User: The target is a Cupin 2 conserved barrel domain-containing protein: MAIIRIYTGPDGKSHFQDVEPKLEPRGDQSESAELIPGSGIVIRRFEPKRTNPWHHAPGRYAVFTLSGAVDIEIGDGTVRRLGSGDILIAEDLTGQGHATREVGPESRVSIFVPLP

The starting nanobody, numbered sequentially along its chain, is: QVQLVETGGGLVQPGGSLRLSCTASGFTVSDAAMNWVRQAPGKGLEWLSGIDGGDGTTYYADSVKGRFTISRDNAKNTLYLQMNSLQPDDTAVYFCAKPTDLSDPDFDPEGGFKYWGQGTQVTVSS

This is the structural model for those sequences.
Amino acid sequence: MAIIRIYTGPDGKSHFQDVEPKLEPRGDQSESAELIPGSGIVIRRFEPKRTNPWHHAPGRYAVFTLSGAVDIEIGDGTVRRLGSGDILIAEDLTGQGHATREVGPESRVSIFVPLP
Amino acid sequence: QVQLVETGGGLVQPGGSLRLSCTASGFTVSDAAMNWVRQAPGKGLEWLSGIDGGDGTTYYADSVKGRFTISRDNAKNTLYLQMNSLQPDDTAVYFCAKPTDLSDPDFDPEGGFKYWGQGTQVTVSS
Repeated sequence: MAIIRIYTGPDGKSHFQDVEPKLEPRGDQSESAELIPGSGIVIRRFEPKRTNPWHHAPGRYAVFTLSGAVDIEIGDGTVRRLGSGDILIAEDLTGQGHATREVGPESRVSIFVPLP
Repeated sequence: QVQLVETGGGLVQPGGSLRLSCTASGFTVSDAAMNWVRQAPGKGLEWLSGIDGGDGTTYYADSVKGRFTISRDNAKNTLYLQMNSLQPDDTAVYFCAKPTDLSDPDFDPEGGFKYWGQGTQVTVSS
């Protein structure tokens, strides 16, 4: 499982940051991070050849990929692949943004959650 | 009903200047991240500049940094692009664009910019 944050740098380009959740013991043989409130969920399935042109995020959101995979490209040409069990935190709220390309051959299924 | 209308394009000599305007309706321009994008003949879309909603932090693509300045006039609900030191390869249709809001009923954060103007032609003669 990878948690990847995308944010806008001072150069006007999106950048990737690997995020480690701060998991704390709960005393019940589990651990948890702080609650992150979200406003709901949207389940989406993508055709395997779909691409999105360059855009920045319209607001903060999280993407939980359940199956399939997507490639995300940022302005320096770096590409990260997000597959099943990976989490994206999109915070590149202005600037050049990123482009996305479905990997295929399976349709990607992801949950999208708008964040405050 | 969000609308964006670009004006101010035209013919200019190399080294010249133009100021593009993007008049917005249906939303307050200072509440949104606003962008300028261009499309040269036979080429894809190229993001040029953005201005953050709220505090108005500005960003520029390397190809225009130092020559172009994005700004806004909140009283006129208008976005501007001041273009200086224009070169023939700046010839393009210039668009202003904005993403959807997270509260929109057709929420699609991976759908690119949702709202576009009709574009204004800038031609830099060689």

Reply: All structures and binding outcomes here are computer predictions, not measurements.

User: The first trial is D52->K/F113->L. Binder D52 rests on target T94, and F113 on target H55 and H56. Does predicted binding drop?

Reply: Yes, it drops, and no reliable pose emerges. Reversing the charge or removing the ring could be responsible.

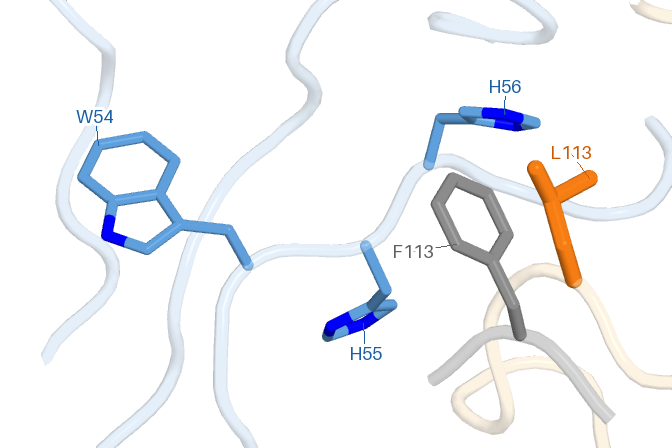
F113->L near target W54, H55 and H56, with the old side chain gray, the new orange and target residues blue. These views use one predicted model apiece and draw its polar contacts as dashes; the text follows the consensus of the predictions, so the two can differ.

User: Take F113->Y alone, against those same target histidines. Is the prediction stronger, weaker or unchanged?

Reply: Stronger, and this becomes the parent sequence. Tyrosine keeps both histidine contacts, and its hydroxyl may suit their polar surroundings.

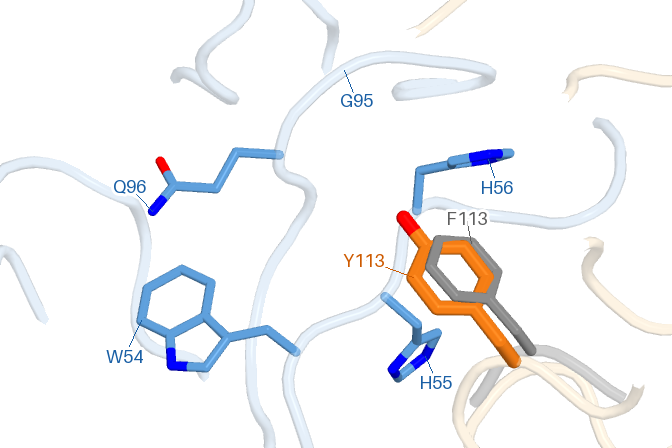
F113->Y near target H55, H56 and Q96.

User: Binder P109 meets target P58, Y61 and F112, and its backbone hydrogen-bonds to target H55. Is P109->W a predicted improvement or regression?

Reply: A regression, with no dependable pose. The loop as it stands may need proline's rigidity or small size.

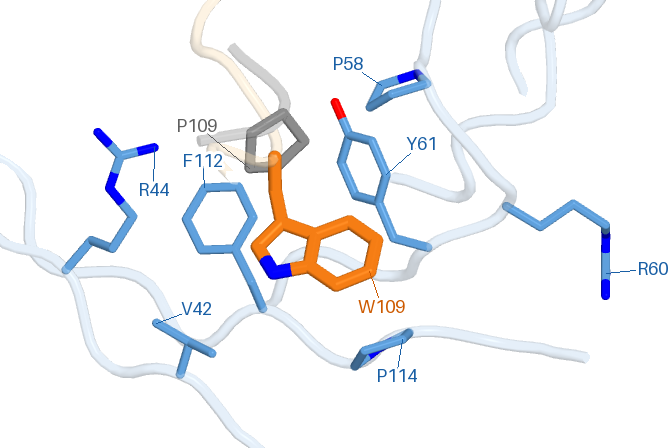
P109->W near target P58, Y61 and F112.

User: Binder G50 grazes target T94, while Y113 lies against the target histidines. How does G50->H/Y113->H affect predicted affinity?

Reply: It reduces it sharply, leaving the placement uncertain. Crowding at 50 or a smaller ring at 113 might explain it.

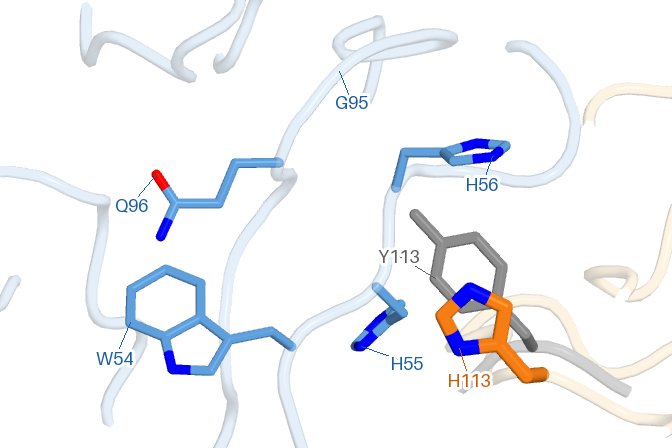
Y113->H near target H55 and H56.

User: Binder T100 touches target P58, F107 target V42 and P114, and Y113 the histidines. Does T100->E/F107->Y/Y113->F strengthen the modelled hold?

Reply: No, it gets far weaker, without a credible pose. Undoing the favorable tyrosine probably contributes, though the other swaps may too.

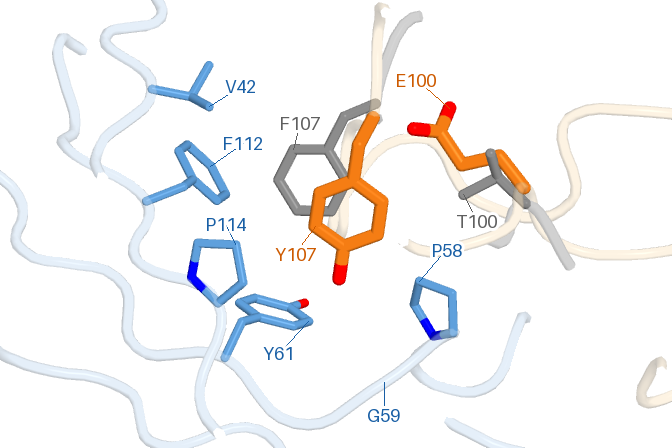
F107->Y and T100->E near target V42, P58 and P114.

User: Binder N35 hydrogen-bonds to target H56, G50 skims target T94, and Y59 covers target T8, G12 and T94. Does predicted binding fall with N35->H/G50->I/Y59->N?

Reply: Yes, steeply. The new contacts are unclear, but losing the hydrogen bond or tyrosine's broad face could be costly.

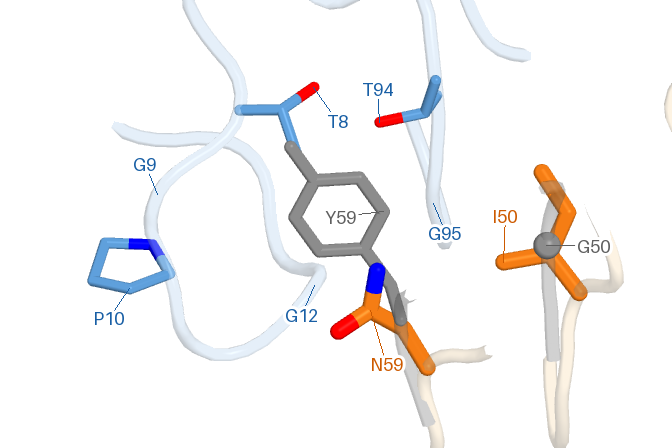
Y59->N and G50->I near target T8, G12 and T94.

User: Binder L102 touches target P58 and G59. Binder E110 salt-bridges target R108, contacts target N52 and F112, and sits near the like-charged target E102. Is L102->N/E110->Y predicted stronger, weaker or unchanged?

Reply: Much weaker, with no trustworthy pose. Losing a hydrophobic contact and a salt bridge may outweigh any relief from repulsion.

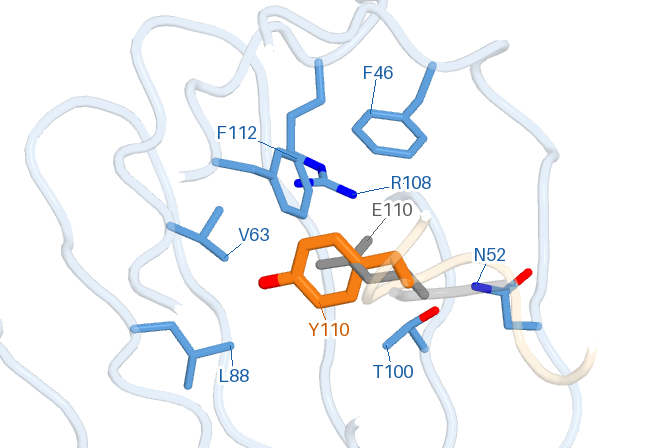
E110->Y near target N52, R108 and F112.

User: N35->H/P109->Y replaces the hydrogen-bond partner of target H56 and the proline against target P58, Y61 and F112. Is the expected result an improvement or a regression?

Reply: A regression, and the pose is unresolved. Either larger side chain could disturb the fit.

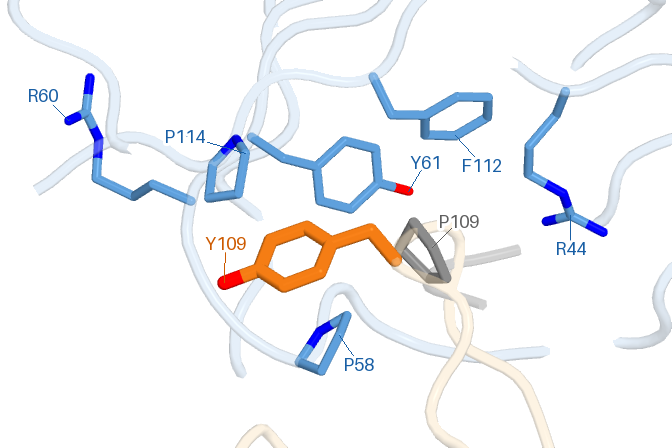
P109->Y near target P58, Y61 and F112.

User: Binder G112 only brushes target P53 and H55. Is G112->N predicted to enhance affinity, reduce it or leave it alone?

Reply: To reduce it. No clear pose shows why, but the loop may need glycine's compactness or backbone freedom.

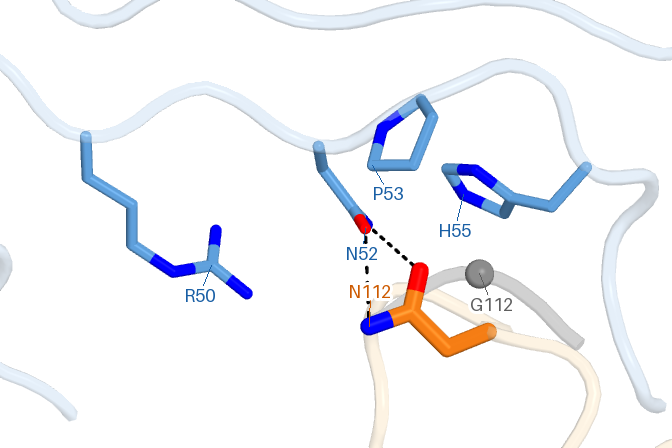
G112->N near target N52, P53 and H55.

User: Binder T100 and L102 both lean on target P58, and L102 also on target G59. Does T100->G/L102->I strengthen computed binding?

Reply: Yes, and both swaps join the parent sequence. G100 hardly reaches target P58, while I102 meets target G59, R60 and P114. Binder A33 gains target T94 and binder E110 gains target F46 and R50, though some contacts go, including binder F107's with target V42. Glycine may let the loop resettle around isoleucine, but neither swap is tested alone.

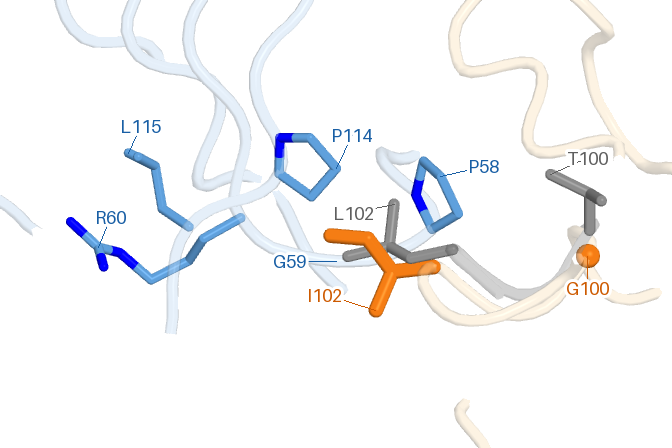
L102->I and T100->G near target P58, G59, R60 and P114.

User: Binder F107 now sits against target P58, Y61 and P114, and G111 grazes target R44 and N52. Does F107->G/G111->Y lower predicted binding?

Reply: No, it holds about steady, and the parent sequence stays. G107 has no lasting contact and Y111 only skims target N52. The contacts don't explain why losing phenylalanine is tolerated.

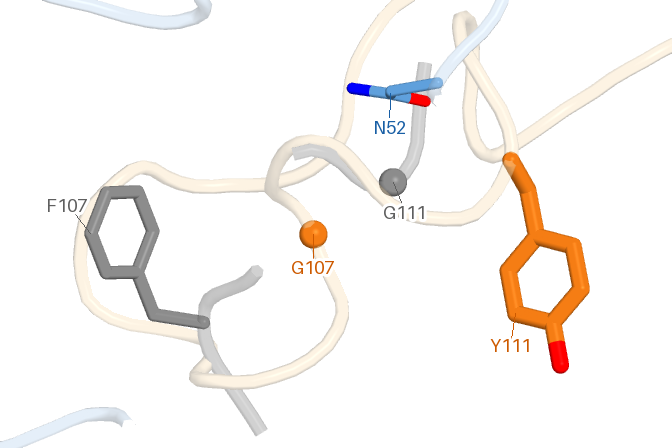
F107->G/G111->Y near target N52, with the old binder laid onto the new pose.

User: Binder Y59 spans target T8, P10, G12 and T94, with F107 placed as before. Is Y59->R/F107->N modelled as stronger, weaker or unchanged?

Reply: Far weaker. R59 keeps target T8 and G12 and hydrogen-bonds to T94, but loses P10, while N107 disengages. The loss of aromatic surface is a plausible cause.

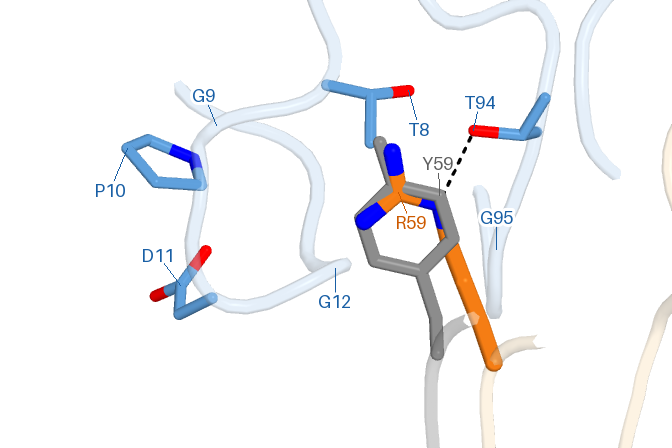
Y59->R near target T8, P10, G12 and T94.

User: Binder I51 and D52 lightly touch target T94, and Y113 rests on target H55 and H56. Is I51->E/D52->E/Y113->G a predicted step forward or back?

Reply: A large step back, with no settled pose. Stripping the ring from the histidines probably hurts, as might putting a charge at 51.

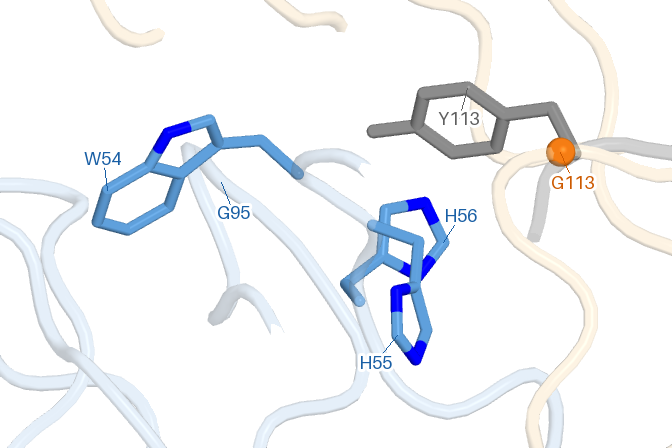
Y113->G near target H55 and H56.

User: Binder I102 contacts target G59, R60 and P114, and P109 target Y61 and F112. What does I102->N/P109->E do to expected affinity?

Reply: It reduces it. N102 just reaches target P114 and E109 makes no stable contact, suggesting that polar side chains suit this largely hydrophobic patch poorly.

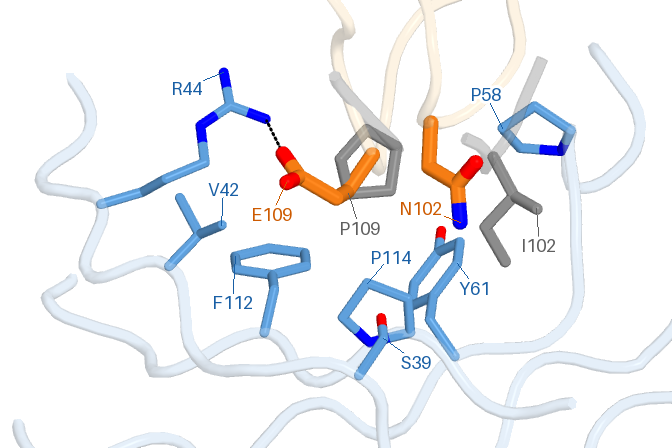
I102->N/P109->E near target Y61, F112 and P114.

User: Binder I51 brushes target T94, G100 brushes target P58, and P109 meets target Y61 and F112. Does I51->L/G100->S/P109->L tighten the predicted grip?

Reply: No, it weakens. L51 loses touch, S100 still grazes target P58, and L109 keeps both partners, adding a backbone hydrogen bond to target Y61. Losses elsewhere may outweigh that bond: binder A33, I102 and F107 let go of target T94, R60 and P114, respectively.

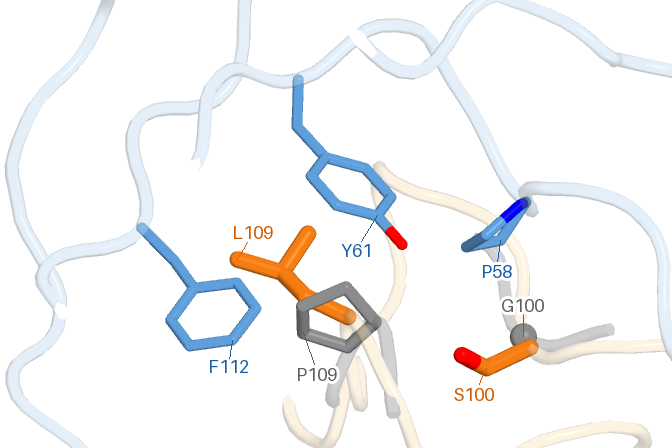
P109->L and G100->S near target P58, Y61 and F112.

User: Binder A33 abuts target T94, and Y113 the target histidines. Does computed binding drop with A33->Y/Y113->W?

Reply: Yes, greatly, and no convincing pose remains. Both swaps add bulk, so crowding is a possible reason.

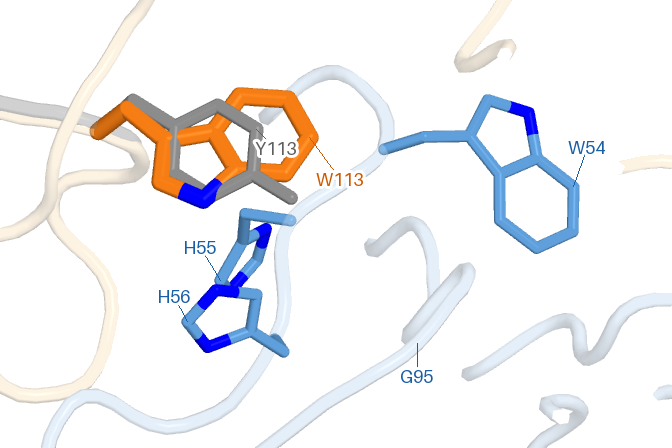
Y113->W near target H55 and H56.

User: Binder A33 touches target T94, Y59 covers target T8, P10, G12 and T94, and D108 salt-bridges target R44. Is A33->N/Y59->S/D108->Y predicted stronger, weaker or unchanged?

Reply: Much weaker, with uncertain geometry. Removing the ring at 59 or the charge at 108 could each cost an anchor.

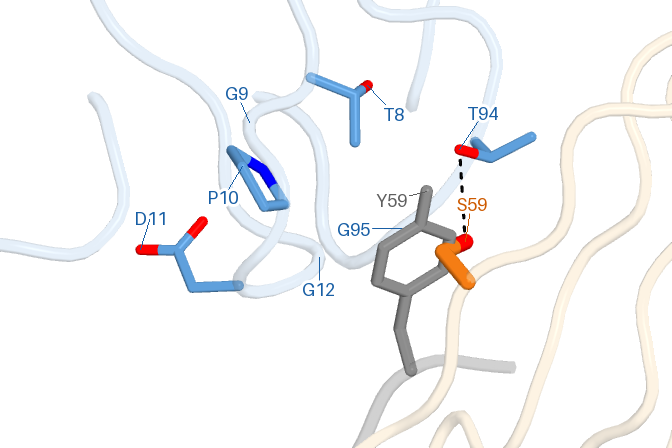
Y59->S near target T8, P10, G12 and T94.

User: Binder P105 has no consistent contact, P109 meets target Y61 and F112, and G111 skims target R44 and N52. Is P105->T/P109->W/G111->Y a predicted improvement or regression?

Reply: A large improvement, and it becomes the parent sequence. T105 stays off the target, W109 lies against target P58 and Y61, and Y111 against target N52 and P53. Binder F107 leaves target P114 for V42 and R44, and binder D108 loses its salt bridge. Since P109->W alone hurts an earlier parent sequence, context seems to matter. Replacing both prolines may let the loop seat the new rings, but no single swap can take the credit.

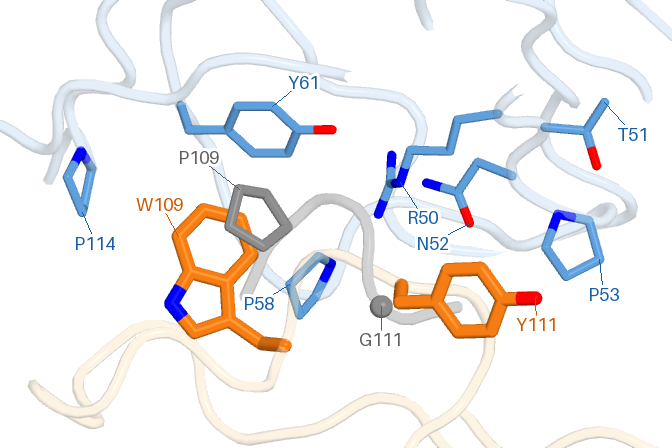
P109->W and G111->Y near target N52, P53, P58 and Y61, with the old binder laid onto the new pose.

User: Which design comes out best overall?

Reply: The one carrying T100->G/L102->I/P105->T/P109->W/G111->Y/F113->Y, predicted to bind far better than the start, with a confidently modelled interface: QVQLVETGGGLVQPGGSLRLSCTASGFTVSDAAMNWVRQAPGKGLEWLSGIDGGDGTTYYADSVKGRFTISRDNAKNTLYLQMNSLQPDDTAVYFCAKPGDISDTDFDWEYGYKYWGQGTQVTVSS

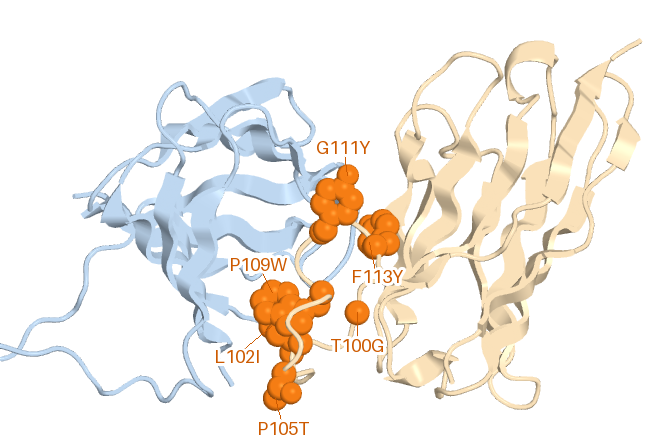
The whole final complex, with the target pale blue, the binder pale orange and side chains that differ from the start as orange spheres.

User: What does this target want from a binder?

Reply: The predictions favor an interface carried mostly by the binder's CDR3 loop. Hydrophobic I102, F107 and W109 cover the target surface around V42, P58, Y61, F112 and P114, although F107 can be lost without a clear penalty alongside G111->Y. Acidic E110 salt-bridges target R44 and R50, and Y111 rests on target N52 and P53. Tyrosine at binder 113 is the one gain isolated by a single swap, and in the final complex it also hydrogen-bonds to the backbone of target H56. Glycine appears to suit binder 100 and 112.

Outside that loop, the favored design keeps aromatic Y59 against target T8, P10, G12 and T94, W47 against target G95 and Q96, N35 hydrogen-bonded to target H56, and D62 paired with target K13.

The predictions disfavor asparagine at binder 102 or 112, glutamate at 109, replacing Y59 or Y113, and added bulk at 33, 35 or 50. Most of those warnings come from combined swaps, and position 109 shows that a residue can fare differently once its neighbors change.